Tuning a nanobody against a RelE/ParE family toxin

The target is a bacterial toxin of the RelE/ParE family, from a type II toxin-antitoxin system. The site on it is a mostly helical face, bordered by a strand near the start of the chain.

Target sequence: MTIALSPQARQDLRQLYQQIAQDDPEAADRVLARTVEVIGMLASGGVEGREVHLADGRQVRTWPVPPYRIYYRKTAEVFQVVRVYHQARRSIER

The binder is a 122-residue nanobody that meets this face with its three variable loops, CDR1, CDR2 and CDR3.

Starting nanobody: QVQLQESGGGLVQAGGSLRLSCAASGTGTIFPYMGWYRQAPGKERELVAGIWLGGDTNYADSVKGRFTISRDNAKNTVYLQMNSLKPEDTAVYYCAVEYFDIRRFEISDLYWGQGTQVTVSS

Predicted complex (target, then binder):
Amino acid sequence: MTIALSPQARQDLRQLYQQIAQDDPEAADRVLARTVEVIGMLASGGVEGREVHLADGRQVRTWPVPPYRIYYRKTAEVFQVVRVYHQARRSIER
Amino acid sequence: QVQLQESGGGLVQAGGSLRLSCAASGTGTIFPYMGWYRQAPGKERELVAGIWLGGDTNYADSVKGRFTISRDNAKNTVYLQMNSLKPEDTAVYYCAVEYFDIRRFEISDLYWGQGTQVTVSS
Repeated sequence: MTIALSPQARQDLRQLYQQIAQDDPEAADRVLARTVEVIGMLASGGVEGREVHLADGRQVRTWPVPPYRIYYRKTAEVFQVVRVYHQARRSIER
Repeated sequence: QVQLQESGGGLVQAGGSLRLSCAASGTGTIFPYMGWYRQAPGKERELVAGIWLGGDTNYADSVKGRFTISRDNAKNTVYLQMNSLKPEDTAVYYCAVEYFDIRRFEISDLYWGQGTQVTVSS
């Protein structure tokens, strides 16, 4: 199974990493590493996130990685992270 | 460029102990996952133990209670403490890592070390 970050998800993660790393570079590394671990767990198929619709109508699944959530789609061949969004900010769900 | 340096293998009598080490390095890289795998002659490579940066671990059933995986995050080094060794533990042991390139925000496939021989005599 191929794991991919969409262009927007990559930008989301970069912004999150930079915000945390300003004050605590080790915490920023841990958040990224936890994100990779969660992606691997979801891609393995042992658990699945709940289904939601994004504001733009796309149907995706979501899973928390505090302080944010990942939004992803999964097929037999590809696991794609669609967005990474901070829970305390404006919701991107319908 | 990611590099792995493995050490700690060798010959030991049954019931003995060994500690394997693997130091990972790479500019602009974090290592979310580090693991130990082994391959005995004529067999497929199998997971022995894995550890995530946050501390979560997993073990093959055949080594639970005898082997302990740990990591030093400051040194990007993973260790495998192997106690109560048996002749069936004889294999080439490989370090493998998943890494994240923080410049490109990309996740790697597993990257493998060269392997170190562990031989357990009866």

Residues are numbered sequentially along each chain, not by an antibody scheme. Every structure here, and every verdict on whether a swap strengthens, weakens or preserves binding, is computed rather than measured. Each trial makes its swaps in the nanobody that is the best design so far.

1. Is Pro32Ile, in CDR1, a gain or a loss for binding? Result: a large predicted gain. Pro32 rests on the target's Ala33 and Val36, while Ile32 keeps only Val36 and the whole nanobody shifts. The binder's Ile30 trades the target's Asp29 and Leu32 for Val36, and its Trp52 leaves Glu37 for Ile3 and Ala43. The benefit probably comes from this new seating, which gives hydrophobic side chains more hydrophobic partners. Ile32 is carried forward.

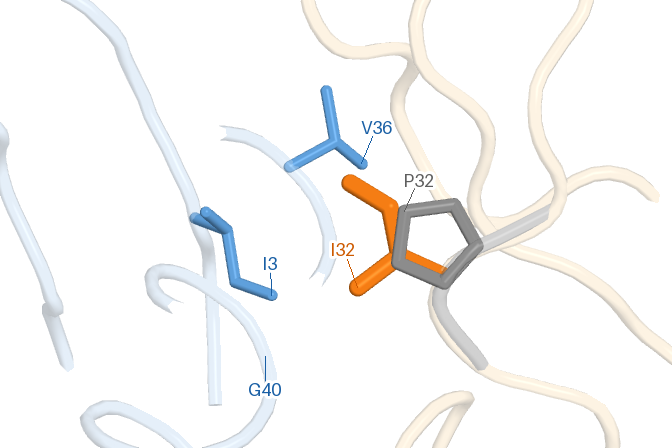
Pro32Ile near the target's Ile3, Val36 and Gly40, with the old binder laid onto the new pose, the old side chain gray, the new one orange and target residues blue. These views use one predicted model apiece and draw its polar contacts as dashes; some don't hold up in repeat predictions, and the text doesn't count them.

2. Does Tyr99Arg, in CDR3, at least match the best design so far? Result: no, it is predicted to fall far short. Neither side chain makes steady contact with the target, so the contacts do not explain the loss. The tyrosine may help support the loop, and it stays.

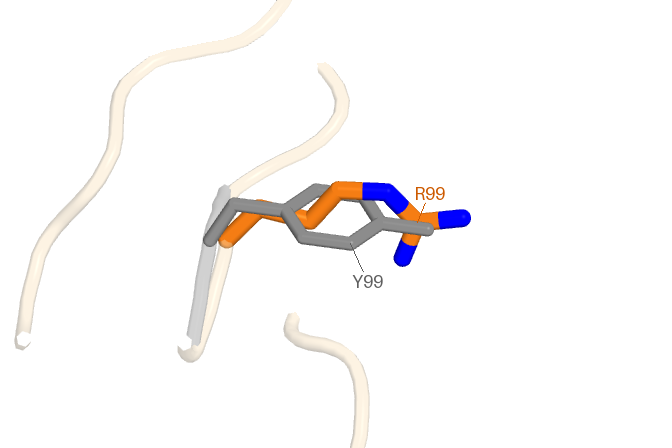
Tyr99Arg, with no target residue close enough to be drawn.

3. Would Phe105Asp, in CDR3, make the nanobody hold on more firmly? Result: no, far less firmly in the model. Phe105 lies against the target's Arg10, Leu13, Arg14, Tyr17 and Leu32. Aspartate forms a salt bridge with Arg10 but gives up that packing, and the nanobody takes a different pose. A charge pair seems a poor substitute for a ring that covers both hydrophobic residues and the nonpolar stems of arginines. Phe105 stays.

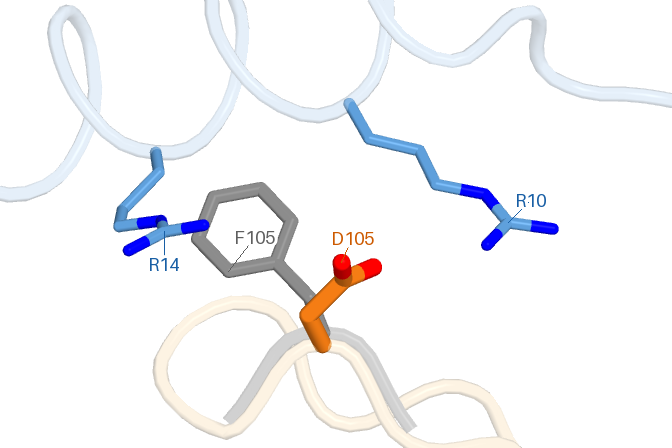
Phe105Asp near the target's Arg10 and Arg14, with the old binder laid onto the new pose.

4. Does Asp56Glu, in CDR2, help or hurt? Result: the prediction is a wash. Asp56 touches the target's Ser44 and hydrogen bonds to it. The longer glutamate loses the bond but packs against both Ser44 and Gly46. Either the changes offset each other or the bond is worth little. Asp56 remains in place.

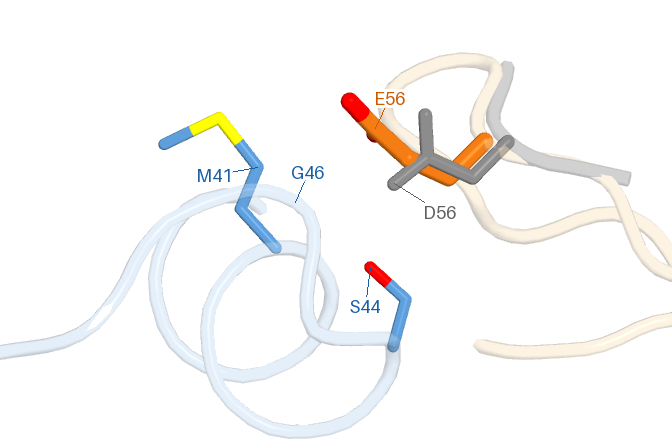
Asp56Glu beside the target's Met41, Ser44 and Gly46.

5. Is Trp52Ile, in CDR2, as good as the best design so far? Result: no, its predicted binding is far weaker. Trp52 spans the target's Ile3, Ala43 and Ser44, linking strand and helix. With isoleucine, the model cannot place the nanobody reliably. Being hydrophobic is apparently not enough here, and the broad, flat ring likely matters. Trp52 is kept.

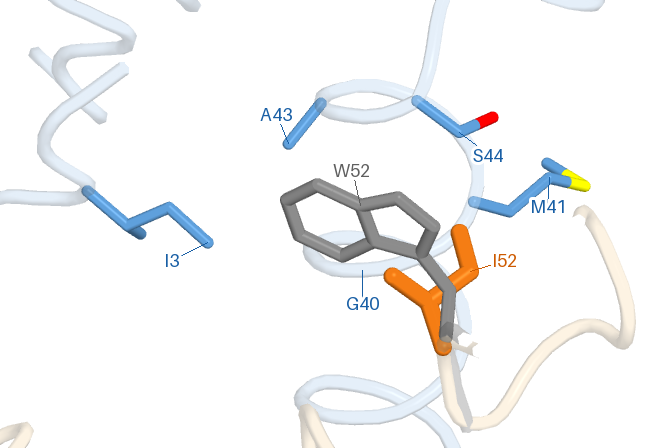
Trp52Ile with the target's Ile3, Gly40, Met41, Ala43 and Ser44.

6. Would Phe100Gly, in CDR3, tighten the grip? Result: no, the expected grip is much looser. Phe100 sits on a hydrophobic patch formed by the target's Leu13, Leu32 and Val36. Glycine leaves no side chain to cover it and makes the loop more flexible, and either could explain why no trustworthy binding position emerges. Phe100 stays.

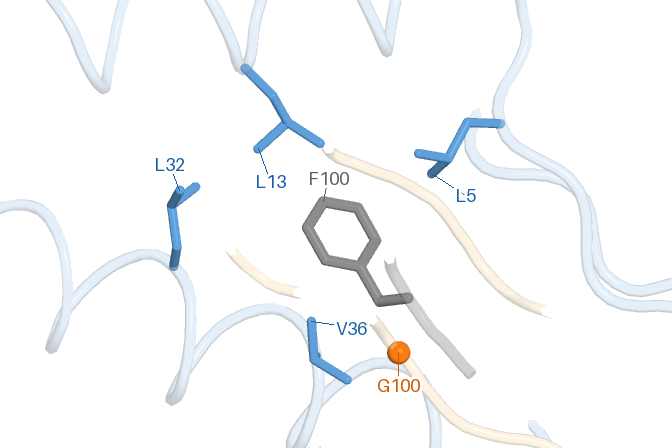
Phe100Gly with the target's Leu5, Leu13, Leu32 and Val36.

7. Is Phe105Leu a gain or a loss? Result: a large computed loss. The phenylalanine's packing, from the target's Arg10 across to Tyr17 and Leu32, gives way to a complex too uncertain to interpret. Leucine is hydrophobic but smaller and not flat. Taken with the aspartate trial, this suggests the site wants the size and shape of an aromatic ring, so Phe105 is retained.

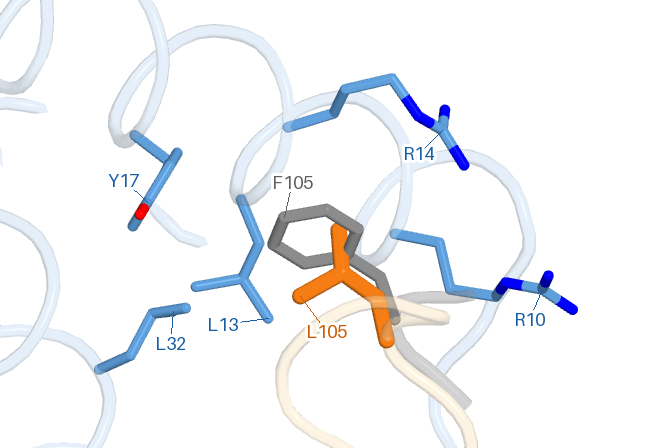
Phe105Leu with the target's Arg10, Leu13, Arg14, Tyr17 and Leu32.

8. Does Ile107Leu, in CDR3, keep up with the best design so far? Result: no, it is predicted to trail by a wide margin. Ile107 packs against Ile3 and Leu5 on the target's strand. Leucine keeps both and adds Ala4, so the contacts alone do not account for the drop. Isoleucine branches closer to the backbone, which may suit the loop's shape better. Ile107 stays.

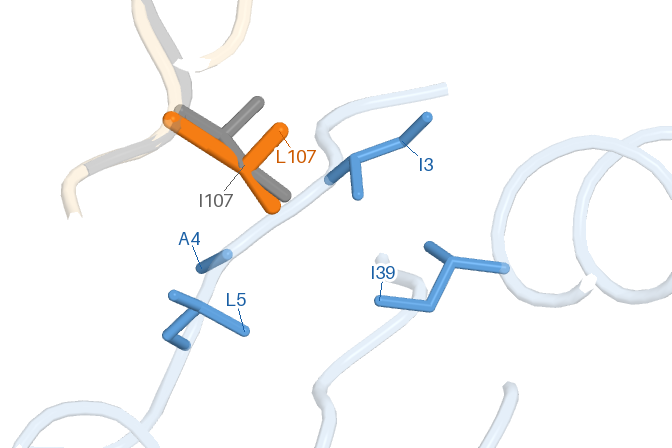
Ile107Leu beside the target's Ile3, Ala4, Leu5 and Ile39.

9. Would Leu53Trp, in CDR2, give a firmer hold? Result: no, the modelled hold is much weaker. Both side chains lean on the target's Glu37, so the extra bulk brings no new partner. The contacts reveal no cause, though the large ring may be hard to accommodate. Leu53 is kept.

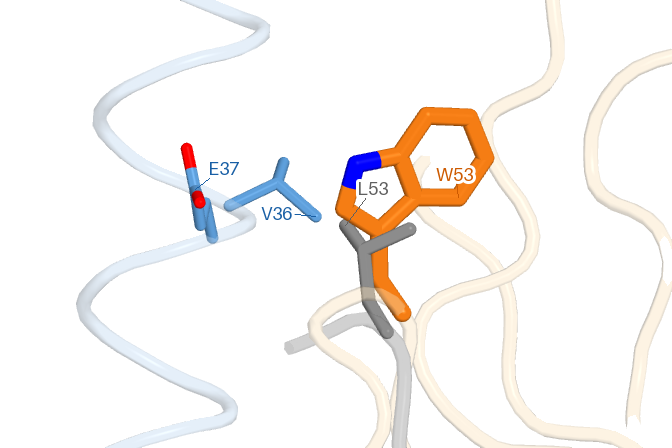
Leu53Trp beside the target's Val36 and Glu37.

10. Which way does Glu98Pro, in CDR3, move binding? Result: sharply down, by prediction. Glu98 only grazes the target's Met1, Thr2 and Ile3, and proline has no lasting contact at all. So light a touch seems too little to explain the loss. More plausibly, proline's rigid ring and missing backbone NH disturb the base of the loop. The swap is dropped.

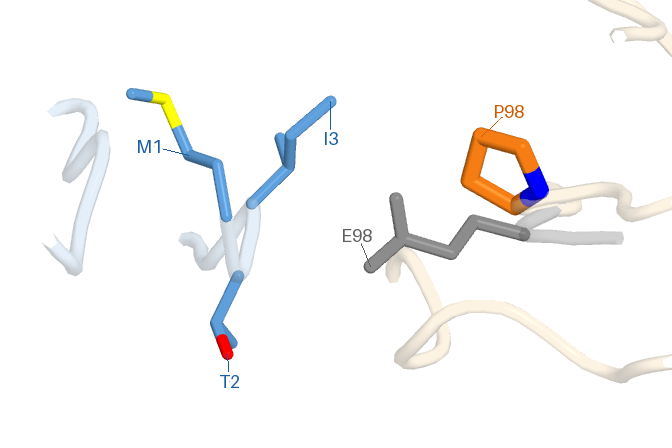
Glu98Pro near the target's Met1, Thr2 and Ile3.

11. Does Phe100His measure up to the best design so far? Result: no, it is computed to fall well below. Histidine offers a smaller, more polar ring to the target's Leu13, Leu32 and Val36, and the model finds no dependable pose. Together with the glycine trial, this points to a need for hydrophobic bulk. Phe100 remains.

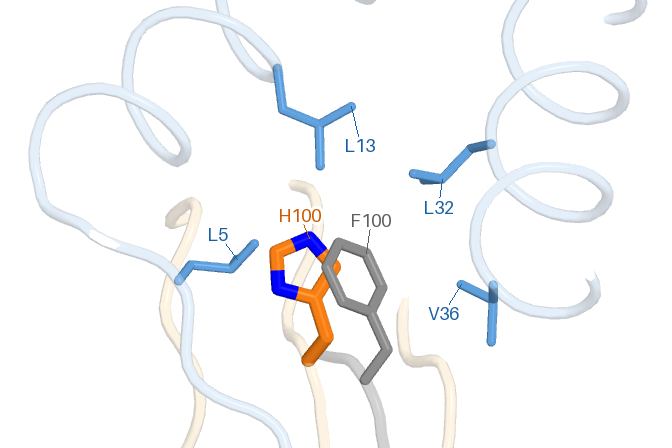
Phe100His with the target's Leu5, Leu13, Leu32 and Val36.

12. Would Asp56Ile + Ile102Arg, in CDR2 and CDR3, hold the target more firmly? Result: yes, more firmly in the prediction. Ile56 gives up the hydrogen bond to the target's Ser44 and packs on Ser44 and Gly46, as glutamate does, but without a charge. Ile102 rests on the target's Leu32, whereas Arg102 just brushes Asp29, Leu32 and Ala33, bringing a positive charge near an acidic residue. Either change could help, and neither is tested alone, so the credit cannot be divided. Both are carried forward.

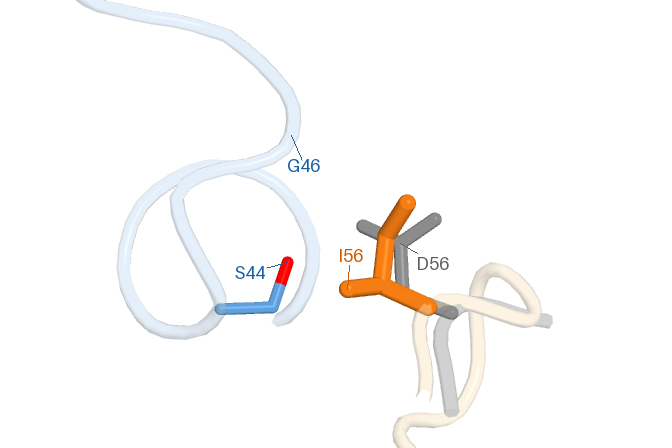
Asp56Ile beside the target's Ser44 and Gly46.

13. Is Glu98Lys a gain or a loss? Result: a predicted gain. Where glutamate skims the start of the target's chain, lysine hydrogen bonds to the backbone of Met1. Elsewhere, the binder's Ile32 picks up the target's Ile39 and Gly40, and its Ile56 reaches Met41. In exchange, its Phe105 stops packing on Leu32 and its Glu106 on Arg10. Lysine's long reach and ability to donate a hydrogen bond probably help, as may the rearranged packing. Lys98 is carried forward.

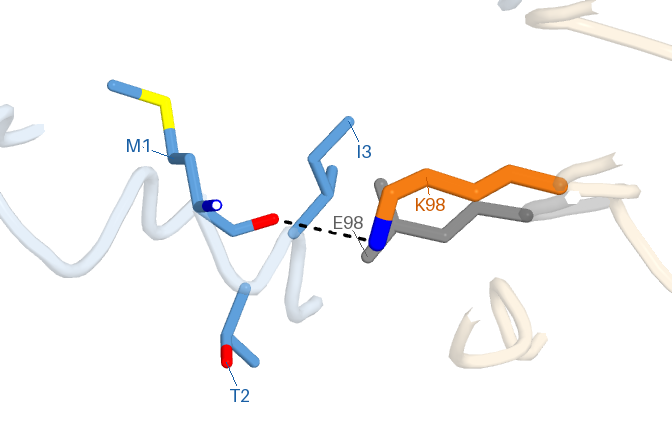
Glu98Lys near the target's Met1, Thr2 and Ile3.

14. Is Gly54Asn, in CDR2, at least the equal of the best design so far? Result: no, it is expected to fall short. Gly54 lightly touches the target's Glu37, and asparagine makes equally faint contact with Met41 and Ser44. The binder's Phe105 and Glu106 recover their packing on Leu32 and Arg10, but its Ile32 loses Ile39 and Gly40, and its Leu53 loses Val36. A side chain here seems to ease these loops off the helix. Gly54 stays.

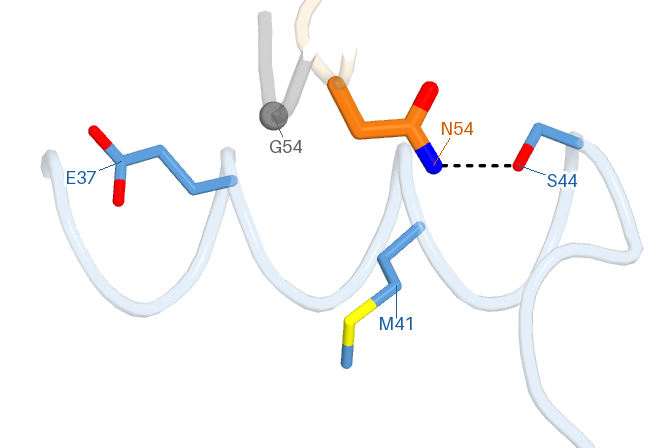
Gly54Asn near the target's Glu37, Met41 and Ser44.

15. Would Asp109Asn, in CDR3, strengthen the hold? Result: no, the predicted hold is about as firm as before. Both side chains make only glancing contact with the target's Thr2, so the charge appears to matter little at this edge. Asp109 is kept.

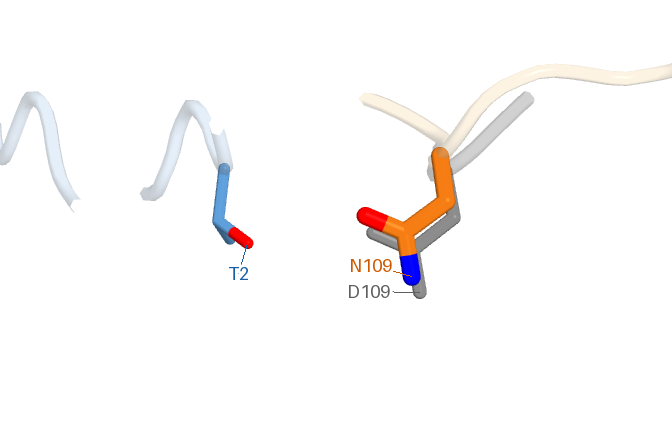
Asp109Asn near the target's Thr2.

16. Does Trp52Arg help or hurt? Result: it hurts greatly in the model. Trp52 now covers the target's Ile3, Gly40, Ala43 and Ser44, and with arginine the nanobody's placement becomes uncertain. Arginine has length but puts a charge on a largely nonpolar surface. Like isoleucine, it lacks the broad ring that this flat stretch seems to need. Trp52 stays.

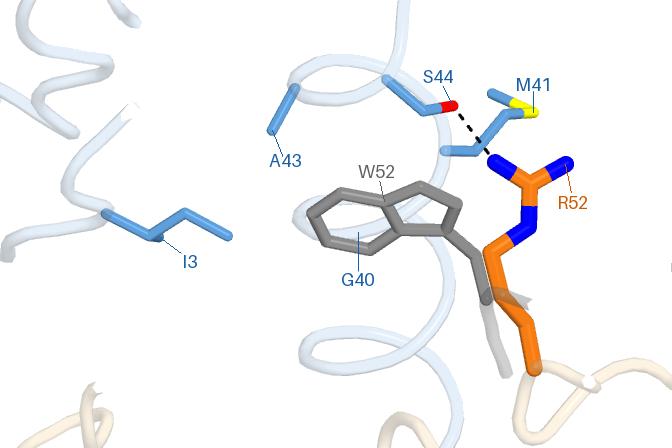
Trp52Arg with the target's Ile3, Gly40, Met41, Ala43 and Ser44.

The best design overall comes from trial 13 and carries Pro32Ile + Asp56Ile + Glu98Lys + Ile102Arg. It is predicted to bind far better than the starting nanobody, and its interface is modelled with confidence. In that model, the binder's Arg102 forms a salt bridge with the target's Asp29, and its Glu106 forms one with Arg10.

Final nanobody: QVQLQESGGGLVQAGGSLRLSCAASGTGTIFIYMGWYRQAPGKERELVAGIWLGGITNYADSVKGRFTISRDNAKNTVYLQMNSLKPEDTAVYYCAVKYFDRRRFEISDLYWGQGTQVTVSS

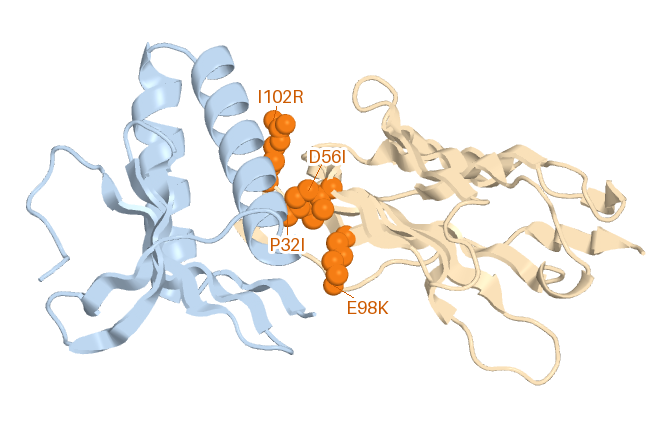
The whole final complex, with the target pale blue, the binder pale orange and the side chains that differ from the start as orange spheres.

So what does this target want? The predictions favor a hydrophobic interface carried by three aromatic side chains on the binder: Trp52 over the target's Ile3, Gly40 and Ala43, Phe100 on Leu13, Leu32 and Val36, and Phe105 against Arg10, Leu13, Arg14 and Tyr17. Around them, they favor the binder's Ile32 and Leu53 on the helix bearing Val36, and its Ile107 on the strand. At the edges they favor Lys98 reaching the target's Met1 backbone and, as a pair, Ile56 and Arg102.

The predictions argue against smaller, polar or charged replacements for the three aromatics, and against tryptophan at binder position 53, asparagine at 54, proline at 98, arginine at 99 and even leucine at 107. A new salt bridge is not expected to make up for losing one of the rings.